Nanobody mutations against a wasp J domain-containing protein

The target is a J domain-containing protein from Vespidae, possibly a single domain of it. The starting nanobody binds, in the model, at an exposed β-strand flanked by helices and acidic side chains. All structures and binding effects described here are computed rather than measured.

Target sequence: MDIYDYYNKLGCSMDSSYEDIKHAYYHRARQLHPDKTIGTEENTKEFQLLAEAWSILKDPDLRKKYDTECKQAELESNNIIVHATVHSHELQATNKKDVLSFPCRCGNYYKIDKEILEEKNCSIYVTCEEFVVEVLK

Starting nanobody: QVKLQESGGGLVQPGESLTLSCAVSVRSKENRTMGWYRQAPGKQREMVASIKGKTSTTYLDSVKGRFTVSRDNTKNTVKLQMNSLKPEDTAIYYCNALRKKDNVFLMYWGQGTQVTVSS

A model of the two together, with the target as the first chain:
Amino acid sequence: MDIYDYYNKLGCSMDSSYEDIKHAYYHRARQLHPDKTIGTEENTKEFQLLAEAWSILKDPDLRKKYDTECKQAELESNNIIVHATVHSHELQATNKKDVLSFPCRCGNYYKIDKEILEEKNCSIYVTCEEFVVEVLK
Amino acid sequence: QVKLQESGGGLVQPGESLTLSCAVSVRSKENRTMGWYRQAPGKQREMVASIKGKTSTTYLDSVKGRFTVSRDNTKNTVKLQMNSLKPEDTAIYYCNALRKKDNVFLMYWGQGTQVTVSS
């Protein structure tokens, strides 16, 4: 199964608004609905896959979980999308002695253990909810 | 610390095959996601193939059906079989290993091996 498969089936992206996703679903569902005169087994299967995508993406909690899972799968497949770059000297101290942080545009913080910065020959990516930064040393 | 070393690159004619190999240092977890990236001159590095476990694979669309990634956990190696090579496959190929710790991802890189497909 391709990463972001539900968005791809609707011709949308993870940045699409609820209304854009809804419009895309109903537009394509009407074309593929299993009515007797136009339906085929292929069209019926595709309609069911489209409905599955909509059932997840129409619910804000299920959508957020799906987006998080897709982001994690994307990183695991070595296809990382980075929203910003942060140098290690820009990381801020926290209440925990061995944890550094940096503000995220979502209002929370990227957090990283100091020991991770000691790893060599690697790229470091830190996630916060929906966003990813690369940390440069 | 994970160390990666690629081998198997070279100069070939269009339509020929190459097998790239990547040796992974001790302490690598056998279920860790591994893969191959490539970078042609003047282009950004792109993912070519990825494998998690033994059988969960992902490929760049332009190489599907021609390239096969595989893993030999007993030799601690990852291989990329490249068939039907084309001039556009010319690039430096990098082995990659992904380590996840909570909300942090570490991507370890090898030094690369050159693949050149003559035009």

Numbering is sequential along each chain, not by an antibody scheme, and mutations always refer to the binder. Initially, the binder's CDR3 loop and adjoining W109 pair backbone to backbone with target N121, S123, Y125 and T127. Binder K52, R99 and K101 form salt bridges with target E76, E119 and D113/E115, respectively. Each mutant is made from, and compared with, the working design, the best so far.

1. N96Q with Y108L is predicted to leave binding about unchanged. Binder position 96 has no steady contact either way. L108 still packs on target C122 but lacks the hydroxyl that bonded to E119. The pose shifts, and new contacts from binder Q44 may offset the losses. The starting sequence remains the working design.

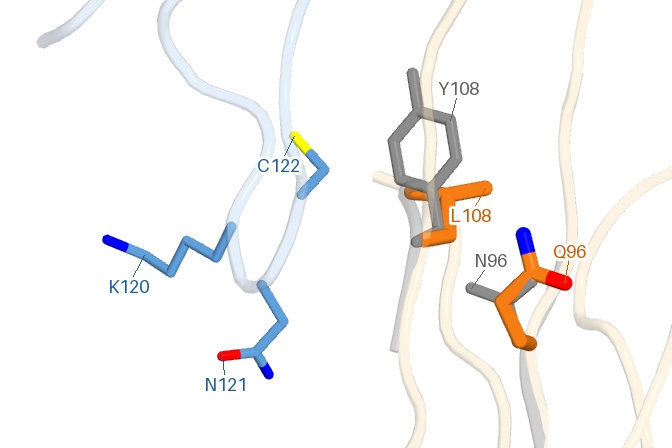
Y108L and N96Q near target K120, N121 and C122, with the old binder laid onto the new pose; old side chains are gray, new ones orange and target residues blue. Here and below, any dashes link polar atoms that lie close in one sampled model; a bond that most other predictions lack is treated as absent in the text.

2. K52H, V104E and F105Y together have no clear effect on predicted binding. In CDR2, H52 replaces the salt bridge to target E76 with a hydrogen bond. Y105 adds a hydrogen bond to target Q72, while E104 gives up packing on V126 and brings its charge near D113. Gains and costs may cancel, and the mutant is not kept.

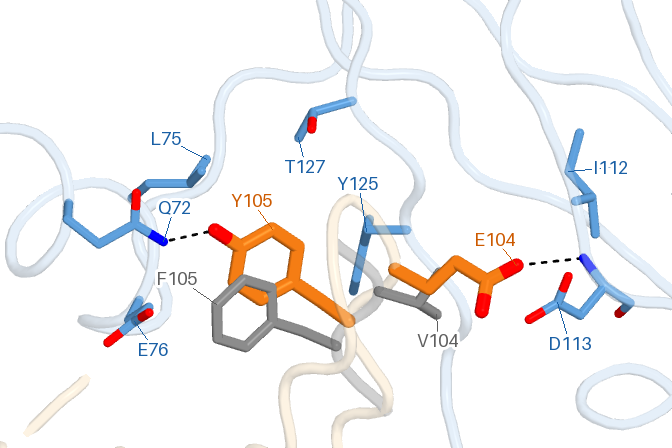
F105Y and V104E with target Q72, L75, E76, D113 and Y125.

3. Predicted binding also holds steady with N103E and F105I. E103 loses its side-chain hydrogen bonds to the backbone of target K111 and T127, and I105 packs on target I80 instead of Q72, L75 and T127. Both keep their backbone pairing, which may explain the tolerance. Neither is carried forward.

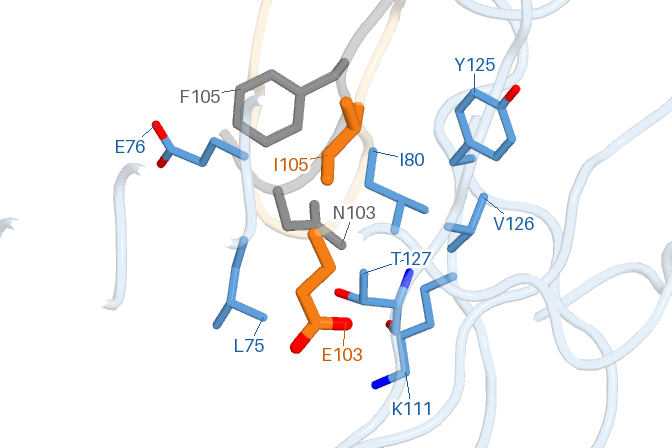
F105I and N103E with target I80, K111, Y125 and T127.

4. Combining G35Y, F105V and M107F makes little predicted difference to binding. In CDR1, Y35 only grazes target E76 and S77. V105 loses its packing on target T127, and F107 leaves N78 but stays against Y125. The strand pairing again survives, and the working design is unchanged.

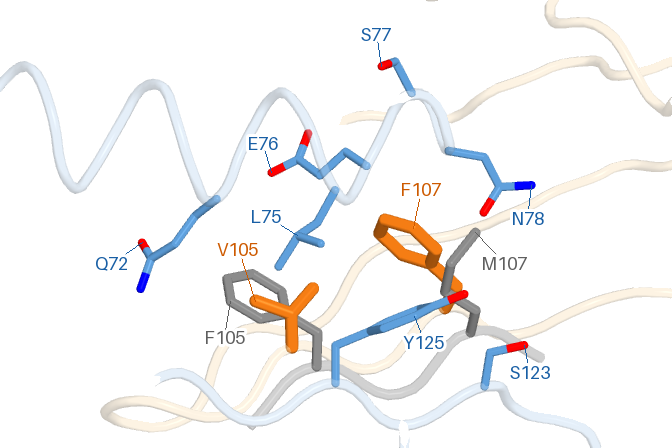
F105V and M107F with target Q72, L75, N78, S123 and Y125.

5. R32L with K54S is predicted to strengthen binding. Neither position, in CDR1 and CDR2 respectively, makes steady target contact before or after, so the effect appears indirect. Elsewhere, binder K100 gains a salt bridge to target E76, and binder M47 and S50 reach target N79 and S77, while K101 loses its salt bridges. This mutant becomes the working design.

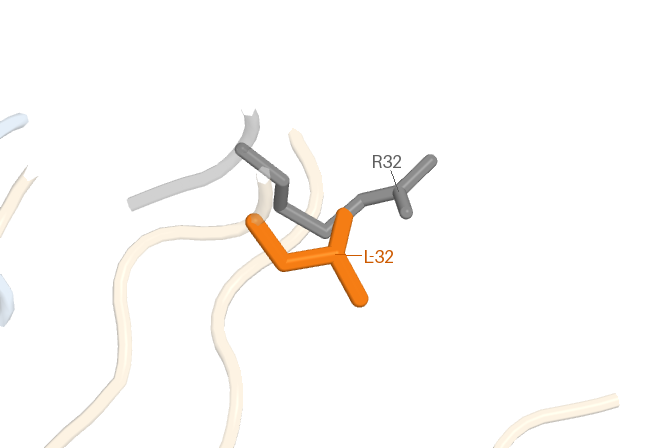
R32L, with no target residue close enough to be drawn.

6. G35P and N96L are predicted to weaken binding. In the working design, binder N96 hydrogen bonds to target N78, which leucine cannot do, and proline may strain the backbone at 35. The recently gained contacts of binder M47, S50 and K100 also disappear. Both mutations are dropped.

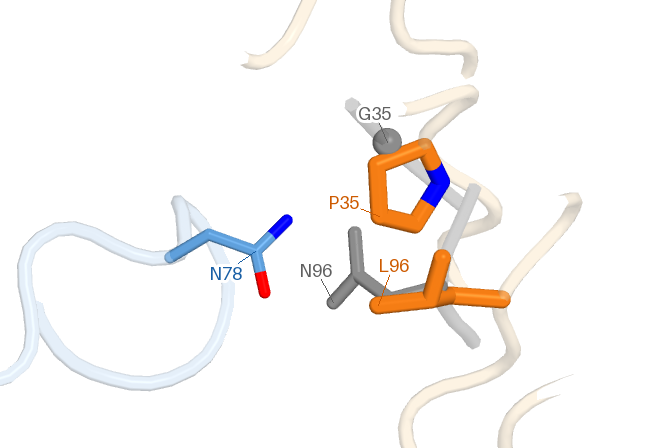
N96L and G35P near target N78.

7. E30Y, K52L and F105L are together predicted to boost binding. Y30 in CDR1 packs on target D2 and Y4, where glutamate had no steady contact and would be poorly suited to a neighboring aspartate. L52 trades the salt bridge with target E76 for packing on M14, C70 and K71. The smaller L105 retains packing on target E76 and backbone pairing with Y125. The pose shifts, and binder Q1 reaches target K120. The new nonpolar contacts plausibly help, though no mutation can be credited alone. All three enter the working design.

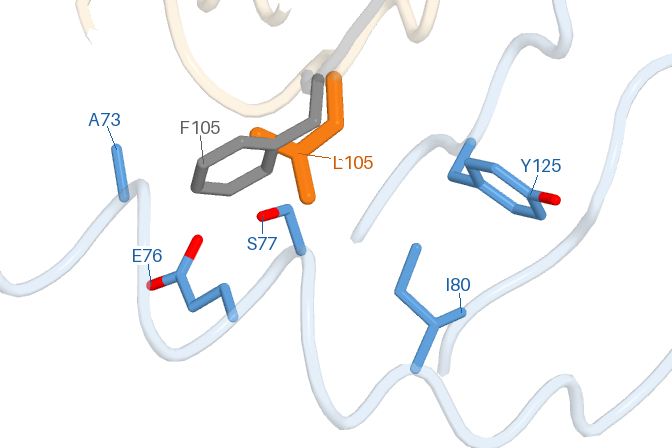
F105L with target A73, E76, S77, I80 and Y125, the old binder laid onto the new pose.

8. Y30S with S56T is predicted to diminish binding. Without a ring, S30 leaves target D2 and Y4 and only brushes N8. T56 in CDR2 gains packing on target K71, but the pose shifts and binder Q1 releases K120. Lost aromatic packing is a likely cost, and the mutant is set aside.

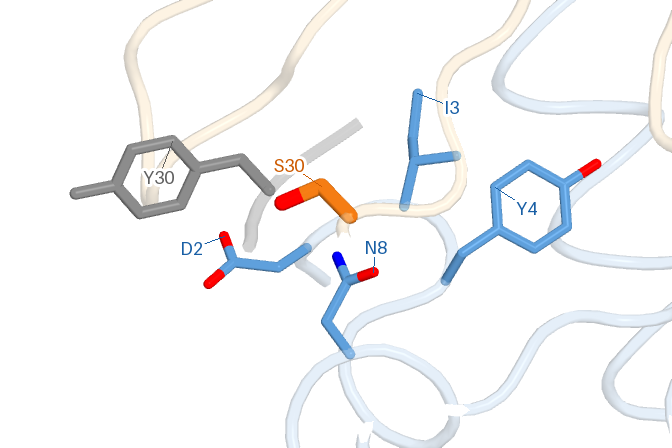
Y30S with target D2, I3, Y4 and N8.

9. The combination of S54Q, L105F and L106Y is predicted to weaken binding. Q54 gains a hydrogen bond to target D15 through its backbone, and F105 packs more widely across the helix and strand. However, Y106 exchanges packing on target E119 for C122, and the Q1 and L98 contacts with target K120 and A73 are lost. Added bulk may disturb the fit of CDR3. None is retained.

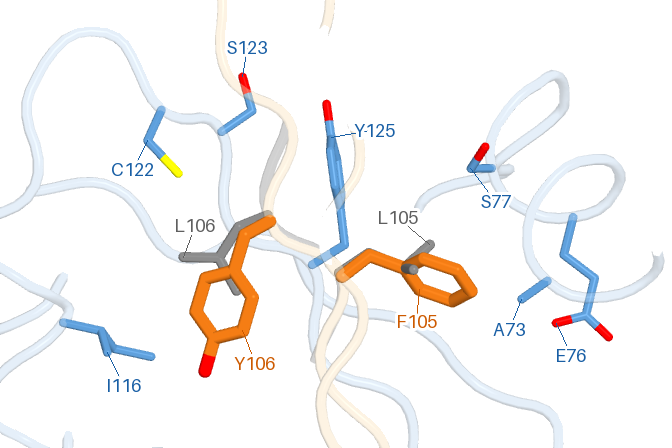
L105F and L106Y with target A73, E76, S77, I116, C122 and Y125.

10. Binding is predicted to diminish with D102Y and L105Y. Y102 removes a like charge near target D113 and packs on M1, but loses the aspartate's hydrogen bond to the M1 backbone. Y105 packs broadly and hydrogen bonds to target E76, while binder K100 loses its salt bridge to that residue. The wider contact apparently does not compensate, so the working design stands.

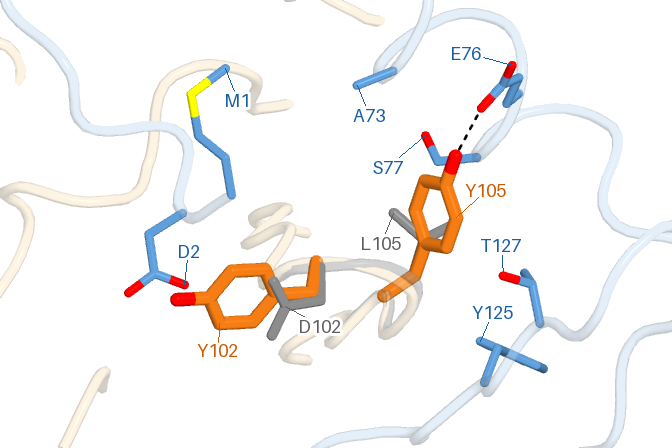
L105Y and D102Y with target M1, D2, A73, E76 and Y125.

11. Paired instead with M107R, D102Y is again predicted to weaken binding. Here Y102 loses its hydrogen bonds to target M1 and scarcely touches it. R107 hydrogen bonds to target S77 but no longer packs on Y125, a surface that probably suits a nonpolar partner. Either loss could contribute, and the pair is discarded.

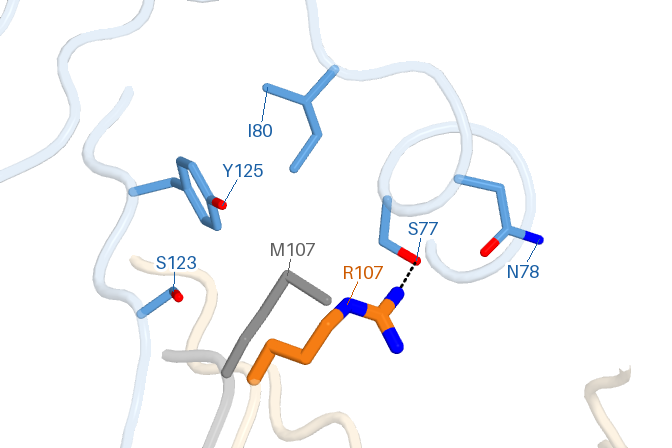
M107R with target S77, N78, I80, S123 and Y125.

12. K100Y, L106I and Y108S are predicted to diminish binding. Y100 moves to target T68 and K71, abandoning the salt bridge to E76 and the backbone bond to I3. Both I106 and the small S108 lose contact with target E119, and the pose shifts. With both ends of CDR3 altered, the cause cannot be isolated. The mutant is not adopted.

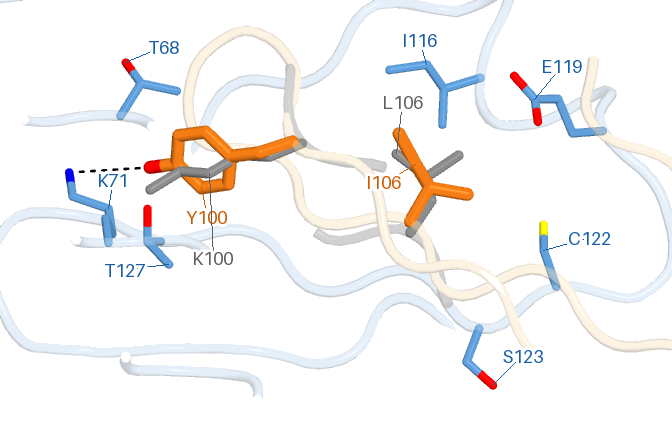
K100Y and L106I with target T68, K71, I116, E119 and C122.

13. L52Y with K101P is also predicted to weaken binding. Y52 keeps target M14 and K71 but swaps C70 for D67. Proline cannot maintain the salt bridges that binder K101, in the working design, makes with target D113 and E115, and it restricts the loop backbone. Either effect may underlie the accompanying shift in pose. Both mutations are left behind.

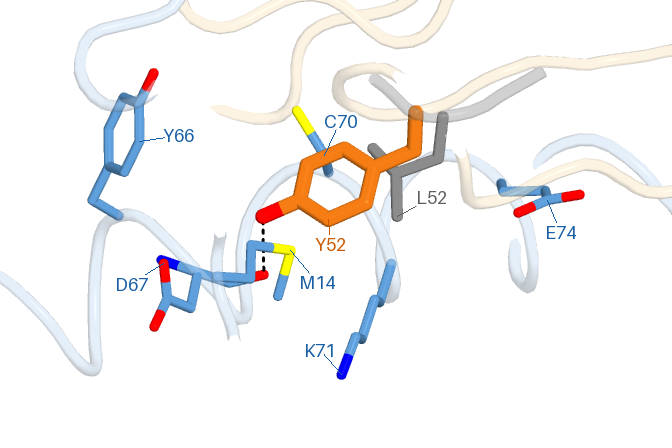
L52Y with target M14, D67, C70 and K71.

14. N103T and M107N are predicted to diminish binding. T103 preserves the contacts with target T127. N107 keeps its backbone bond to target S123 but loses packing on S77 and Y125, making it the likelier cause. This fits mutants 4 and 11, where phenylalanine stayed against Y125 and arginine did not. The working design is retained.

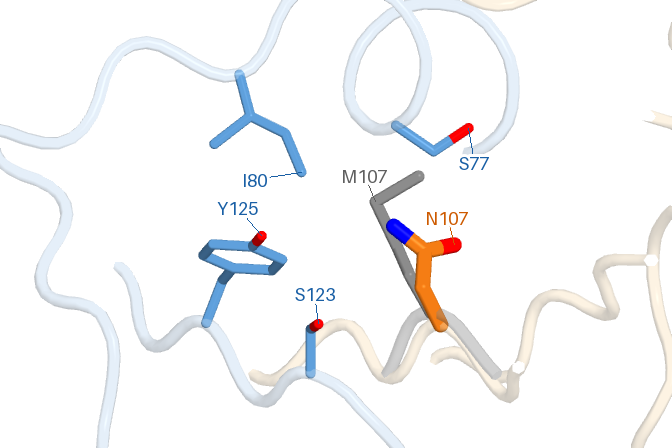
M107N with target S77, I80, S123 and Y125.

15. L32F with L106A is predicted to weaken binding sharply. Binder L32 packs on target I3 in the working design, whereas F32 finds no steady contact. The short A106 still touches target I116 but not E119, and binder Q1 and T33 lose target K120 and E74. Both leucines may help seat the binder, and both stay.

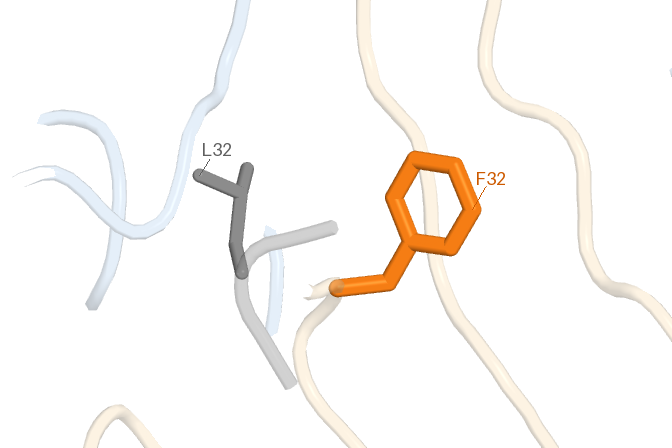
L32F, with the old binder laid onto the new pose and no target residue close enough to be drawn.

16. A large drop in binding is predicted for L52V, N103S and Y108D. V52 reaches only target M14, and S103 keeps its backbone bond to T127 without the packing. D108 replaces a hydrogen bond and ring packing with a negative charge beside target E119. Repulsion probably compounds the lost packing, as uncharged leucine was tolerated there in mutant 1, albeit in an earlier design. This mutant is also dropped.

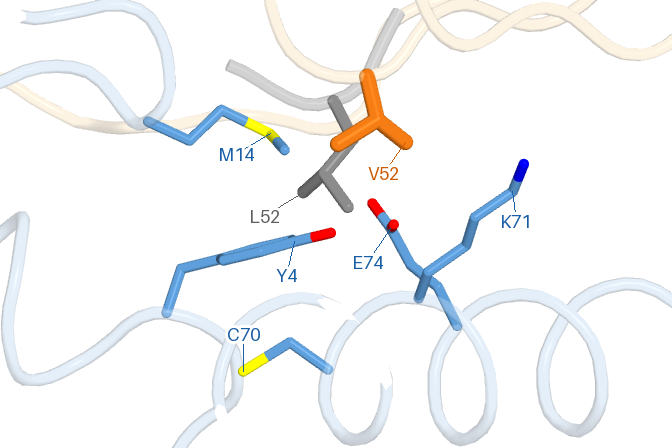
L52V with target Y4, M14, C70, K71 and E74.

17. R99Y, N103M and L106V are predicted to diminish binding. Y99 packs on target Y4 but forfeits the salt bridges to D2 and E119, a plausible cost on this acidic surface. M103 preserves the contacts with target T127, while V106 moves from I116 and E119 to C122. None is carried forward.

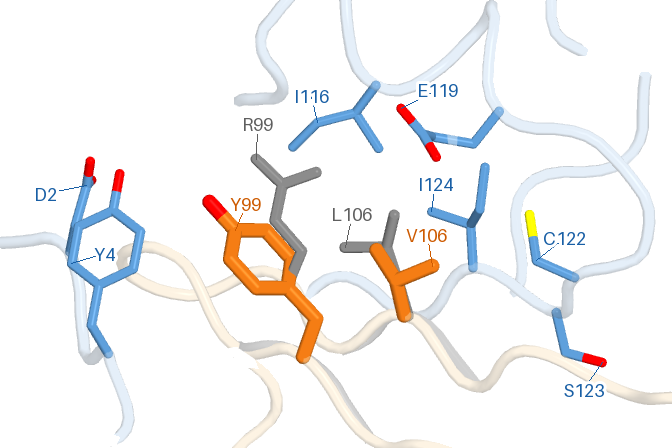
L106V and R99Y with target D2, Y4, I116, E119 and C122.

The best design overall is mutant 7, carrying E30Y, R32L, K52L, K54S and F105L. It is predicted to bind far more strongly than the starting nanobody, and its interface is modelled with confidence.

Final design: QVKLQESGGGLVQPGESLTLSCAVSVRSKYNLTMGWYRQAPGKQREMVASILGSTSTTYLDSVKGRFTVSRDNTKNTVKLQMNSLKPEDTAIYYCNALRKKDNVLLMYWGQGTQVTVSS

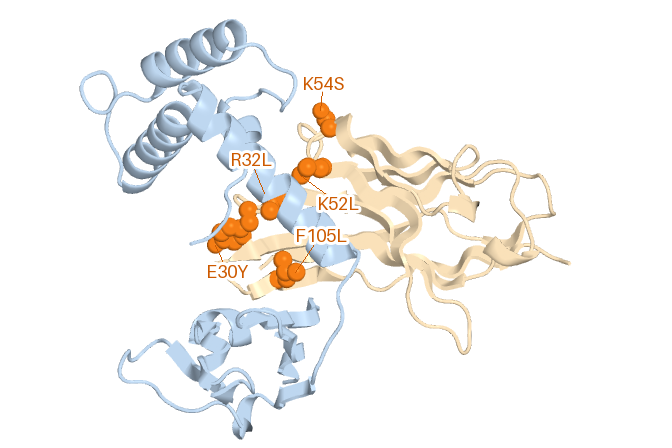
The final complex, with the target pale blue, the binder pale orange and side chains that differ from the start as orange spheres.

The predictions favor a binder whose residues 103, 105, 107 and 109 pair through their backbone with target T127, Y125, S123 and N121. Along this strand, they favor a nonpolar side chain at 107 against target Y125, leucine at 106 against I116 and E119, and tyrosine at 108 against E119 and C122. Position 105 accepts varied side chains in the starting design, but mutants restoring a ring there in the final design fare worse.

Around the strand, the preferred binder places basic residues at 99, 100 and 101 toward target D2, E76, D113, E115 and E119, with D102 bonding to the backbone of M1. It covers target D2, I3 and Y4 with Y30 and L32, and fits L52 against M14, C70 and K71.

The predictions argue against an acidic residue at 108, polar residues at 107, shrinking 30, resizing the leucines at 32, 52 and 106, and removing the positive charges at 99 to 101. Because every mutant combines several changes, these preferences for individual positions remain inferences.